The target is putative 6-carboxy-5,6,7,8-tetrahydropterin synthase from Archaeoglobus fulgidus.

Target sequence: MEEEMIIGISTSFSAAHSIPGHKKCGKVHGHNFKVEVEISGKVKENGMVMDFFDLKRIVNEVVAKFDHTLLNEQIEIPTSENICLRIFSELAEKGLNVRRVRVAENEDKWAEIRR

Starting nanobody, numbered sequentially: QVQLQESGGGLVQPGGSLRLSCAASGFNIEYFIMSWVRQAPGEGREWVSYIILLIDSTYYARSVKGRFTIARDNVKNTLYLLMDSLKSDDTAVYYCARSRTIPRKAESYDHWGQGTQVTVSS

Predicted starting complex, target first:
């Protein structure tokens, strides 16, 4: 088993959503979503798994699509779970070895995928 | 260059079994939601089953639950649909499809295979 280092960043986006059919969340409302991303890799000769500026740029490219939008236009049922799944797959497609994505709609409500 | 290629369809008698395969290329299925969707002649596409590979969770339409099993082989990058106790109502073209979120409608899927025909007749 090769040893790998984990690195991570956080970012945020502000968006509105509604949860179709939900009693309380069925009306459009907004959150400042916090997104945490962890990737793994070998530490290279320059001492980095990946430059943090590059990692943050890639993650921001993915989350910027949601910022200042109505999420329902991009995600049919835009729960924190589905946002998390969407971000995970998009980051993996950009070539990152993604280990964790966490999407929090506020301090006490969040969804997470960890591998 | 994302591609999905279904195989394993054919003609089978009622009560019979088939295994469909969907070979994926250009991406790793383990990061996505993979689905089977079918379309009978003259009808719209009907969701059959999906698996959320990141969390290994499987879901089935009521009409197939207990008879069909979605499975995968991450090494071969291949999705399967094991179909048992087949009925004439199962006659359809079966498509493999990919999505990033839990699918509810055709627009939820970003890639489709070409389909494989399953015909259940006596």
């Amino acid at each position: 088993m090769e040893e790998e280092m984990i690195i991570g960043i956080s970012t945020s986006f502000s968006a509105a959503h509604s949860i179709p059919g939900h009693k309380k969340c069925g009306k459009v409302h907004g959150h400042n979503f916090k997104v945490e991303v962890e990737i793994s890799g070998k530490v290279k000769e320059n001492g980095m798994v990946m430059d943090f500026f590059d990692l943050k740029r890639i993650v921001n490219e993915v989350v910027a699509k949601f910022d200042h939008t109505l999420l329902n236009e991009q995600i049919e049922i835009p729960t924190s779970e589905n946002i998390c799944l969407r971000i995970f797959s998009e980051l993996a497609e950009k070539g990152l070895n993604v280990r964790r994505v966490r999407v929090a709609e506020n301090e006490d409500k969040w969804a997470e995928i960890r591998r | 260059q994302v591609q999905l290629q279904e195989s394993g369809g054919g003609l089978v008698q009622p009560g019979g079994s088939l295994r469909l395969s969907c070979a994926a290329s250009g991406f790793n299925i383990e990061y996505f939601i993979m689905s089977w969707v079918r379309q009978a002649p003259g009808e719209g596409r009907e969701w059959v089953s999906y698996i959320i590979l990141l969390i290994d969770s499987t879901y089935y339409a009521r009409s197939v639950k207990g008879r069909f099993t979605i499975a995968r082989d991450n090494v071969k990058n291949t999705l399967y649909l094991l179909m048992d106790s087949l009925k004439s109502d199962d006659t359809a073209v079966y498509y493999c499809a990919r999505s990033r979120t839990i699918p509810r409608k055709a627009e939820s899927y970003d890639h489709w295979g070409q389909g494989t025909q399953v015909t259940v007749s006596s």

All contacts and binding effects are estimated from computed structures, and none has been tested experimentally.

## Positions 31 and 100

Problem: The binder's Tyr31, in CDR1, touches target Phe88, Ala92 and Arg115, while its Arg100, in CDR3, forms a salt bridge with target Glu93. What is changing tyrosine 31 to aspartate and arginine 100 to tyrosine likely to do to binding?

Solution: Likely diminish it greatly. No reliable bound arrangement emerges, and neither substitution can be blamed alone. The starting design remains our template, the best design so far.

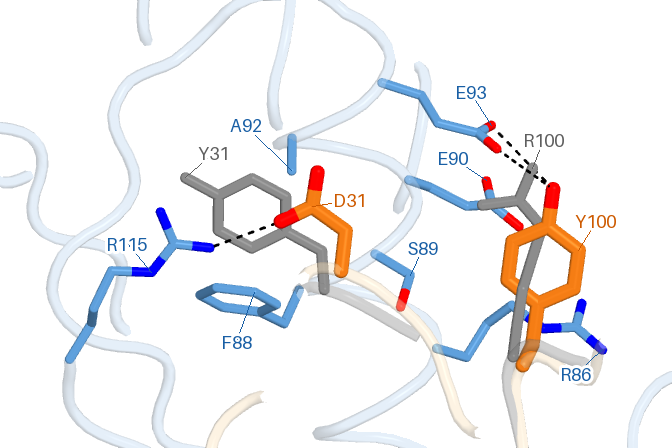
Tyrosine 31 to aspartate and arginine 100 to tyrosine, with old side chains gray, new ones orange, and target residues, including Glu93 and Arg115, blue. Dashes in these pictures mark polar contacts in a single prediction; the discussion ignores those that don't recur across predictions.

## Positions 100 and 101

Problem: Next to Arg100, the binder's Thr101 rests against target Asn82 and Arg86. What affinity change is expected from arginine 100 to tyrosine with threonine 101 to glycine?

Solution: A large decrease, so the template stays. The binder cannot be placed with confidence. Glycine may loosen the loop, though its effect is not isolated.

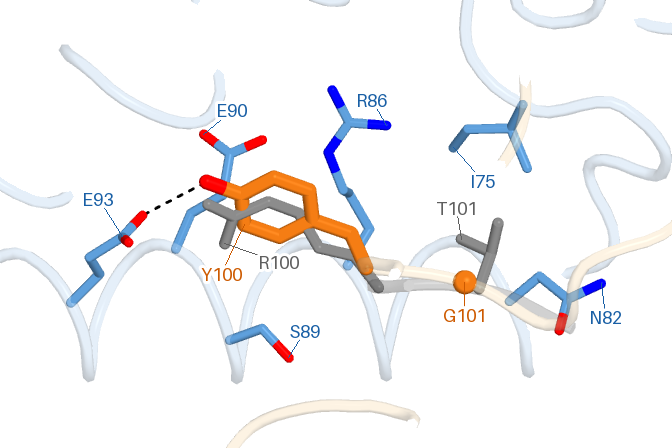
Arginine 100 to tyrosine and threonine 101 to glycine, near target Asn82, Arg86 and Glu93.

## Positions 32, 98 and 101

Problem: The binder's Phe32 touches target Ser89 and Glu93, and its Arg98 pairs with that glutamate. What's the predicted verdict on phenylalanine 32 to asparagine, arginine 98 to lysine and threonine 101 to serine?

Solution: Unfavorable: much weaker modeled binding, so none is kept. No dependable complex appears, perhaps because three contacting side chains shrink at once.

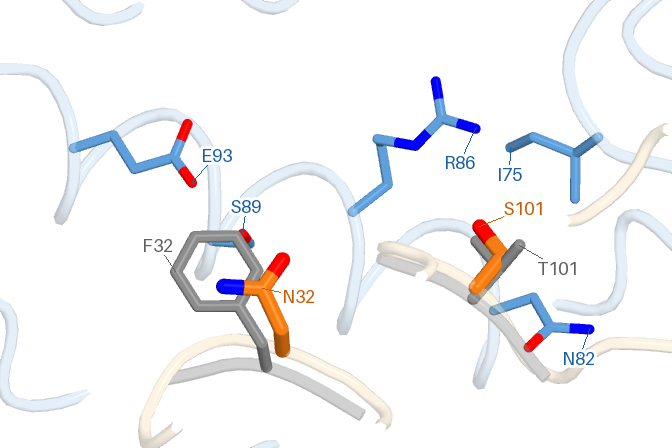
Phenylalanine 32 to asparagine and threonine 101 to serine, near target Asn82, Ser89 and Glu93.

## Position 100

Problem: Besides its salt bridge, the binder's Arg100 hydrogen-bonds to target Ser89 and lies against Arg86 and Glu90. Tell me if arginine 100 to proline compromises binding.

Solution: Yes, severely, in the prediction, and we keep the template. The placement becomes uncertain. Proline cannot supply those polar side-chain contacts and may distort CDR3.

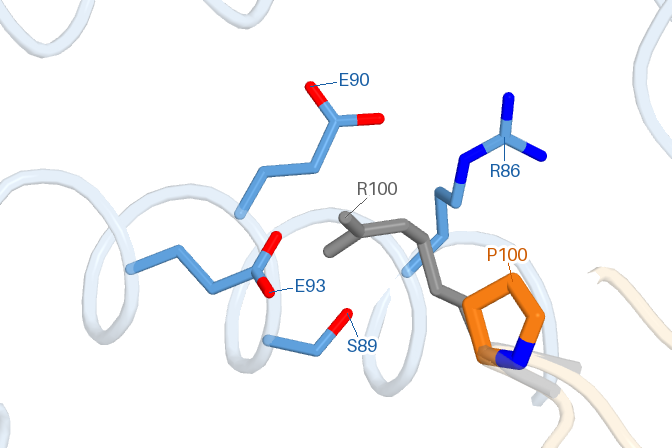
Arginine 100 to proline, beside target Arg86, Ser89, Glu90 and Glu93.

## Positions 100, 102 and 104

Problem: In CDR3, Ile102 bonds through its backbone to target Asn82, and Arg104 touches target Glu76 and Ile77. What are arginine 100 to tyrosine, isoleucine 102 to valine and arginine 104 to phenylalanine likely to do to binding?

Solution: Likely diminish it, so the template stands. Tyr100 hydrogen-bonds to target Glu93, and Val102 and Phe104 retain their partners. However, binder residues 31, 32 and 54 each lose some packing, suggesting a shifted fit.

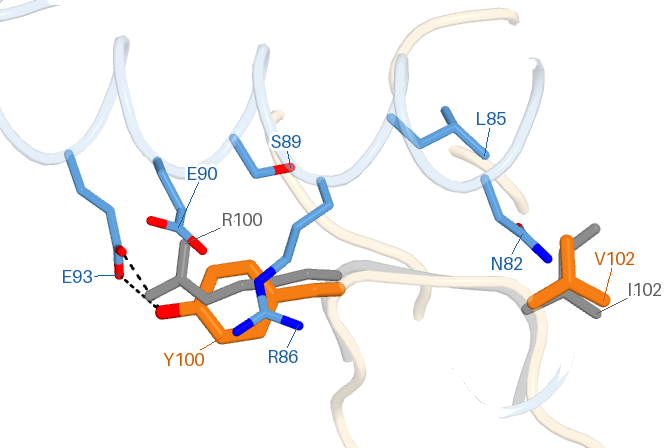
Arginine 100 to tyrosine and isoleucine 102 to valine, near target Asn82, Arg86 and Glu93.

## Position 28

Problem: Asn28, in CDR1, has no lasting target contact. What is the expected affinity change for asparagine 28 to lysine?

Solution: None to speak of, and it is not adopted. Some contacts shift elsewhere, but lysine does not engage the target either, which probably explains the indifference.

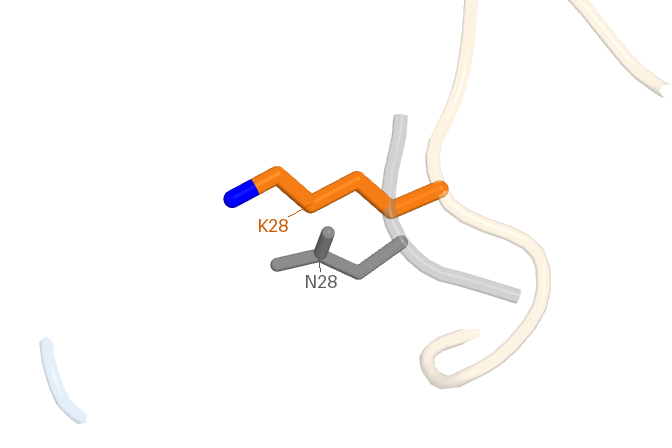
Asparagine 28 to lysine, with no target residue close enough to draw.

## Position 100 again

Problem: The binder's Arg100 sits near both the negative Glu93 and the positive Arg86 of a target helix. What's the predicted verdict on arginine 100 to histidine?

Solution: Favorable: stronger modeled binding, and this variant becomes the template. His100 loses the salt bridge but touches target Arg86 and hydrogen-bonds to Ser89. Being mostly neutral, it plausibly relieves repulsion from Arg86.

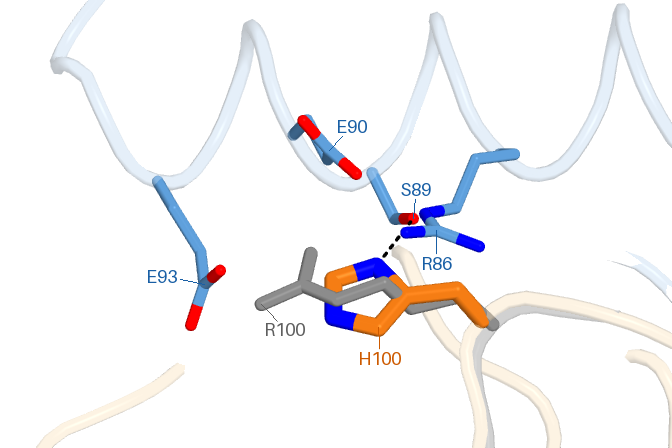
Arginine 100 to histidine, beside target Arg86, Ser89, Glu90 and Glu93.

## Positions 28 and 55

Problem: Neither the binder's Asn28 nor its Ile55, in CDR2, consistently reaches the target. Tell me if asparagine 28 to lysine with isoleucine 55 to leucine compromises binding.

Solution: No, predicted binding is intact, and the template is unchanged. Both new residues stay disengaged, presumably why they matter little.

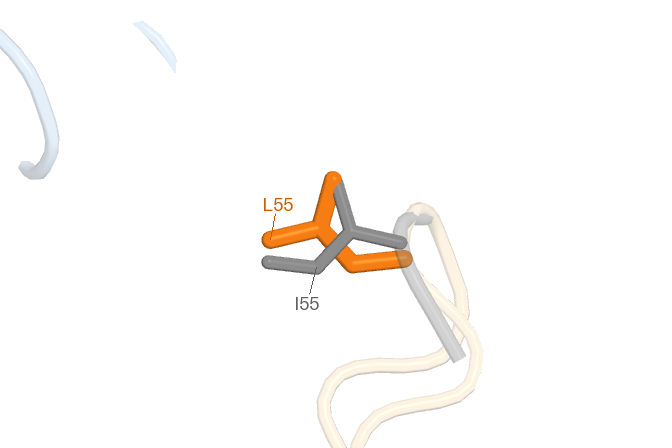
Isoleucine 55 to leucine, with no target residue within drawing range.

## Positions 30, 98 and 108

Problem: The binder's Glu30 and Arg98 form salt bridges with target Arg115 and Glu93, respectively, while its Ser108 grazes target Glu76. What are glutamate 30 to aspartate, arginine 98 to tyrosine and serine 108 to aspartate likely to do to binding?

Solution: Likely diminish it sharply, so all are dropped. Without a trustworthy complex, we can only suspect disrupted salt bridges and repulsion from Glu76.

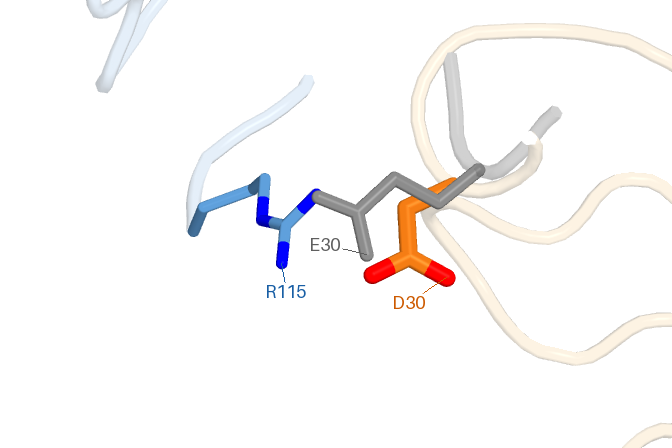
Glutamate 30 to aspartate, beside target Arg115.

## Positions 54, 100 and 101

Problem: Leu54, in CDR2, touches target Phe88 and Ile113, while the binder's His100 and Thr101 both meet target Arg86. What affinity change is expected from leucine 54 to methionine, histidine 100 to tyrosine and threonine 101 to glutamate?

Solution: A decrease, so the template holds. Met54 meets target Leu85 and Phe88, and Tyr100 bonds to target Glu93, which loses its bridge to binder Arg98. That loss may hurt, as may placing Glu101 near the target's likewise negative Glu76.

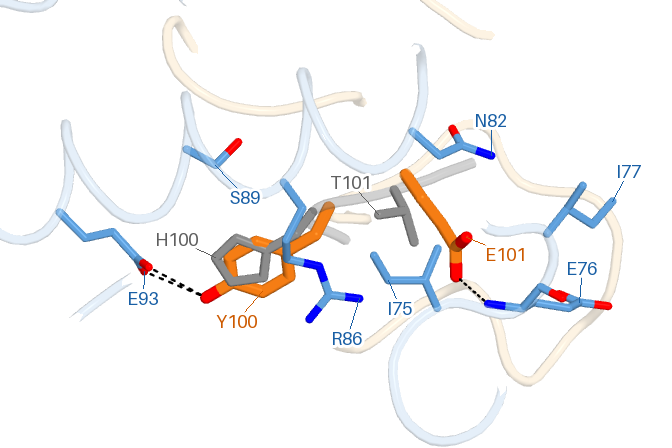
Histidine 100 to tyrosine and threonine 101 to glutamate, near target Glu76, Arg86 and Glu93.

## Positions 31, 54 and 104

Problem: The binder's Tyr31 and Leu54 share target Phe88, and its Arg104 touches target Ile77. What's the predicted verdict on tyrosine 31 to aspartate, leucine 54 to isoleucine and arginine 104 to isoleucine?

Solution: Unfavorable: far weaker modeled binding, and nothing is kept. Asp31 leaves Phe88 but gains a salt bridge to target Arg115, and both isoleucines maintain packing. These contacts do not explain so large a drop.

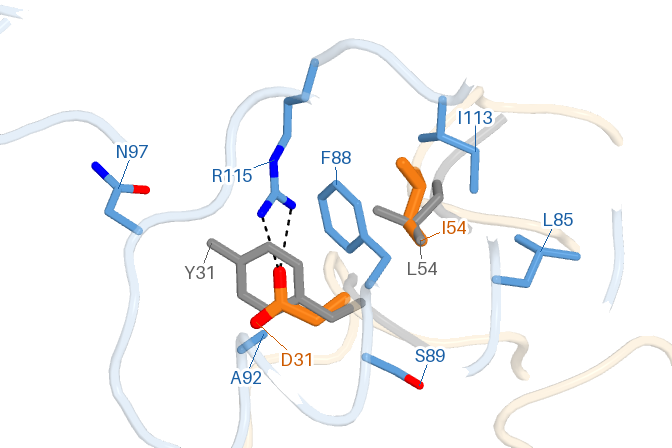
Tyrosine 31 to aspartate and leucine 54 to isoleucine, near target Phe88, Ile113 and Arg115.

## Positions 31 and 54

Problem: The binder's Tyr31 also hydrogen-bonds to target Arg115, and its Leu54 reaches Ile113 on a target strand. Tell me if tyrosine 31 to asparagine with leucine 54 to valine compromises binding.

Solution: No, computed binding is about the same, and the template stays. Asn31 keeps the hydrogen bond and Val54 the hydrophobic contacts, suggesting that the tyrosine ring is dispensable.

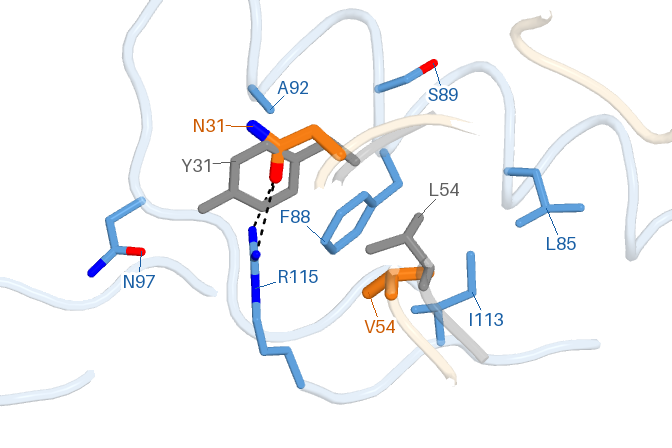
Tyrosine 31 to asparagine and leucine 54 to valine, near target Phe88, Ala92 and Arg115.

## Positions 31 and 103

Problem: Unlike Tyr31, the binder's Pro103, in CDR3, has no regular target partner. What are tyrosine 31 to asparagine and proline 103 to valine likely to do to binding?

Solution: Likely enhance it slightly, and both enter the template. Asn31 holds target Ala92 and Arg115, while Val103 just brushes target Glu76. Removing proline may let the loop settle, but that substitution is not tested alone.

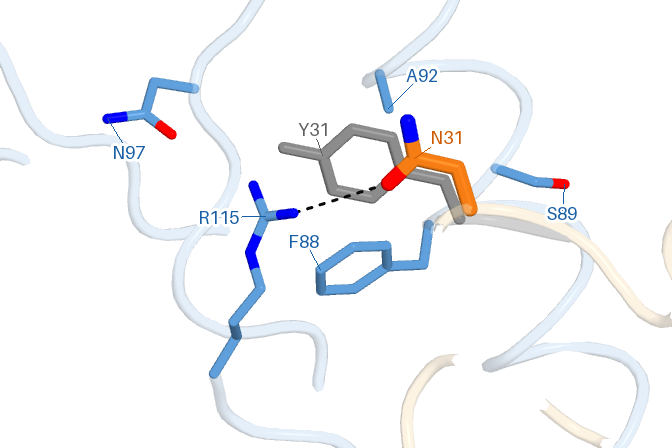
Tyrosine 31 to asparagine, near target Phe88, Ala92 and Arg115.

## Position 102

Problem: The binder's Ile102 holds target Asn82 through a backbone hydrogen bond. What is the expected affinity change for isoleucine 102 to valine?

Solution: Probably a decrease, so isoleucine stays. The backbone bond survives, and the contacts offer no clear explanation.

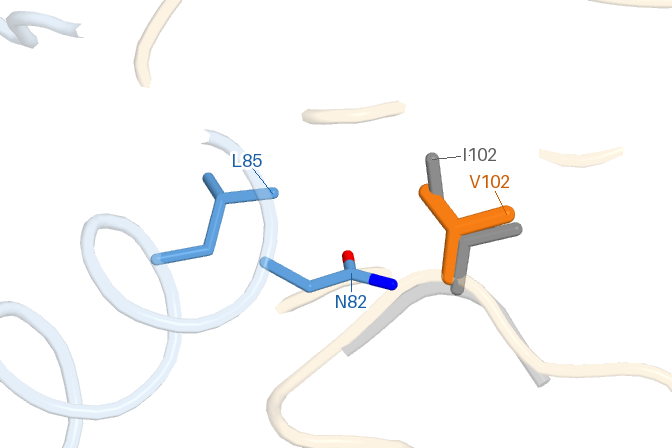
Isoleucine 102 to valine, beside target Asn82 and Leu85.

## Positions 31 and 101

Problem: The binder's Asn31 bonds to target Arg115, and its Thr101 touches target Asn82 and Arg86. What's the predicted verdict on asparagine 31 to phenylalanine with threonine 101 to tyrosine?

Solution: Mildly unfavorable: slightly weaker modeled binding, so neither is kept. Tyr101 adds hydrogen bonds to the target backbone at Gln74 and Glu76, but Phe31 loses the Arg115 bond, which may outweigh them.

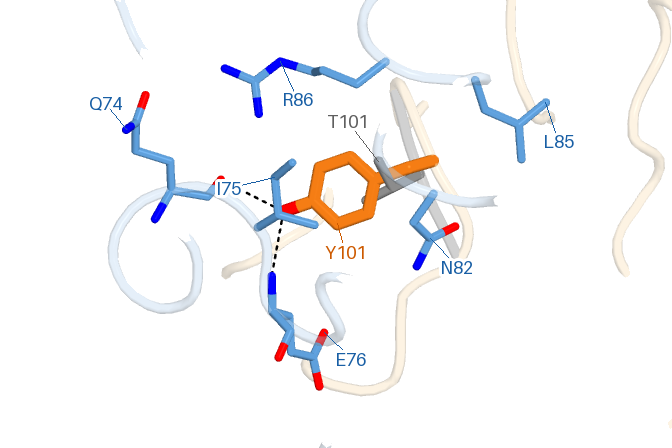
Threonine 101 to tyrosine, near target Gln74, Glu76, Asn82 and Arg86.

## Positions 54, 104 and 109

Problem: The binder's Leu54 touches target Phe88 and Ile113, its Arg104 meets target Glu76 and Ile77, and its Tyr109, in CDR3, has no stable partner. Tell me if leucine 54 to isoleucine, arginine 104 to phenylalanine and tyrosine 109 to phenylalanine compromise binding.

Solution: They don't; they are predicted to strengthen it, and all join the template. Ile54 retains Phe88, and Phe109 stays disengaged. Phe104 keeps a backbone bond to Glu76, and its ring may suit the nonpolar Ile77, though no single substitution can take the credit.

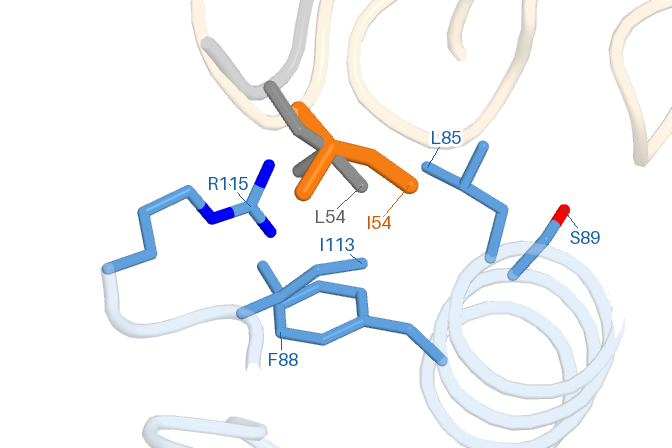
Leucine 54 to isoleucine, near target Leu85, Phe88 and Ile113.

## What the target wants

The best design, predicted to bind far better than the start, carries Asn31, Ile54, His100, Val103, Phe104 and Phe109.

Final sequence: QVQLQESGGGLVQPGGSLRLSCAASGFNIENFIMSWVRQAPGEGREWVSYIILIIDSTYYARSVKGRFTIARDNVKNTLYLLMDSLKSDDTAVYYCARSHTIVFKAESFDHWGQGTQVTVSS

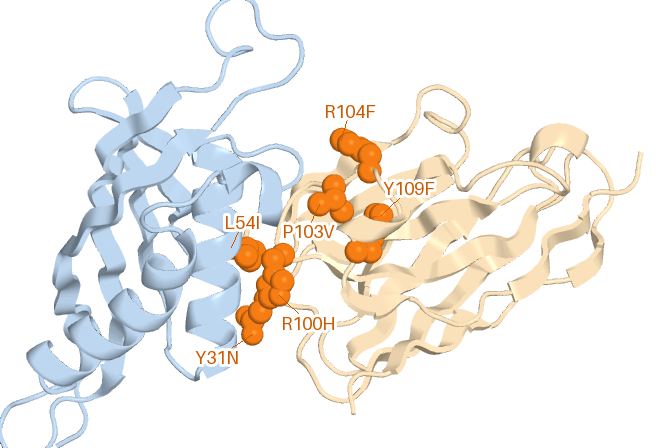
The final complex, with the target pale blue, the binder pale orange and the substituted side chains as orange spheres.

Along the target helix, the predictions favor histidine at binder position 100, a compact hydrogen-bonding partner for target Ser89 that brings little charge near Arg86. They favor keeping binder Thr101 and Ile102 against target Asn82, and the binder's Phe32 remains against target Glu93. Position 31 appears to suit a neutral hydrogen-bond partner for target Arg115, and position 54 a branched hydrophobic side chain against target Phe88.

At the target loop, binder residues 104 and 105 hold Glu76 through their backbones, helped by binder Ser108, while Phe104 covers target Ile77.

The predictions disfavor proline at 100 and probably valine at 102. Variants with tyrosine at 100, aspartate at 31, or a replacement for Arg98 or Thr101 also fare worse, but always alongside other substitutions, so those warnings are less certain.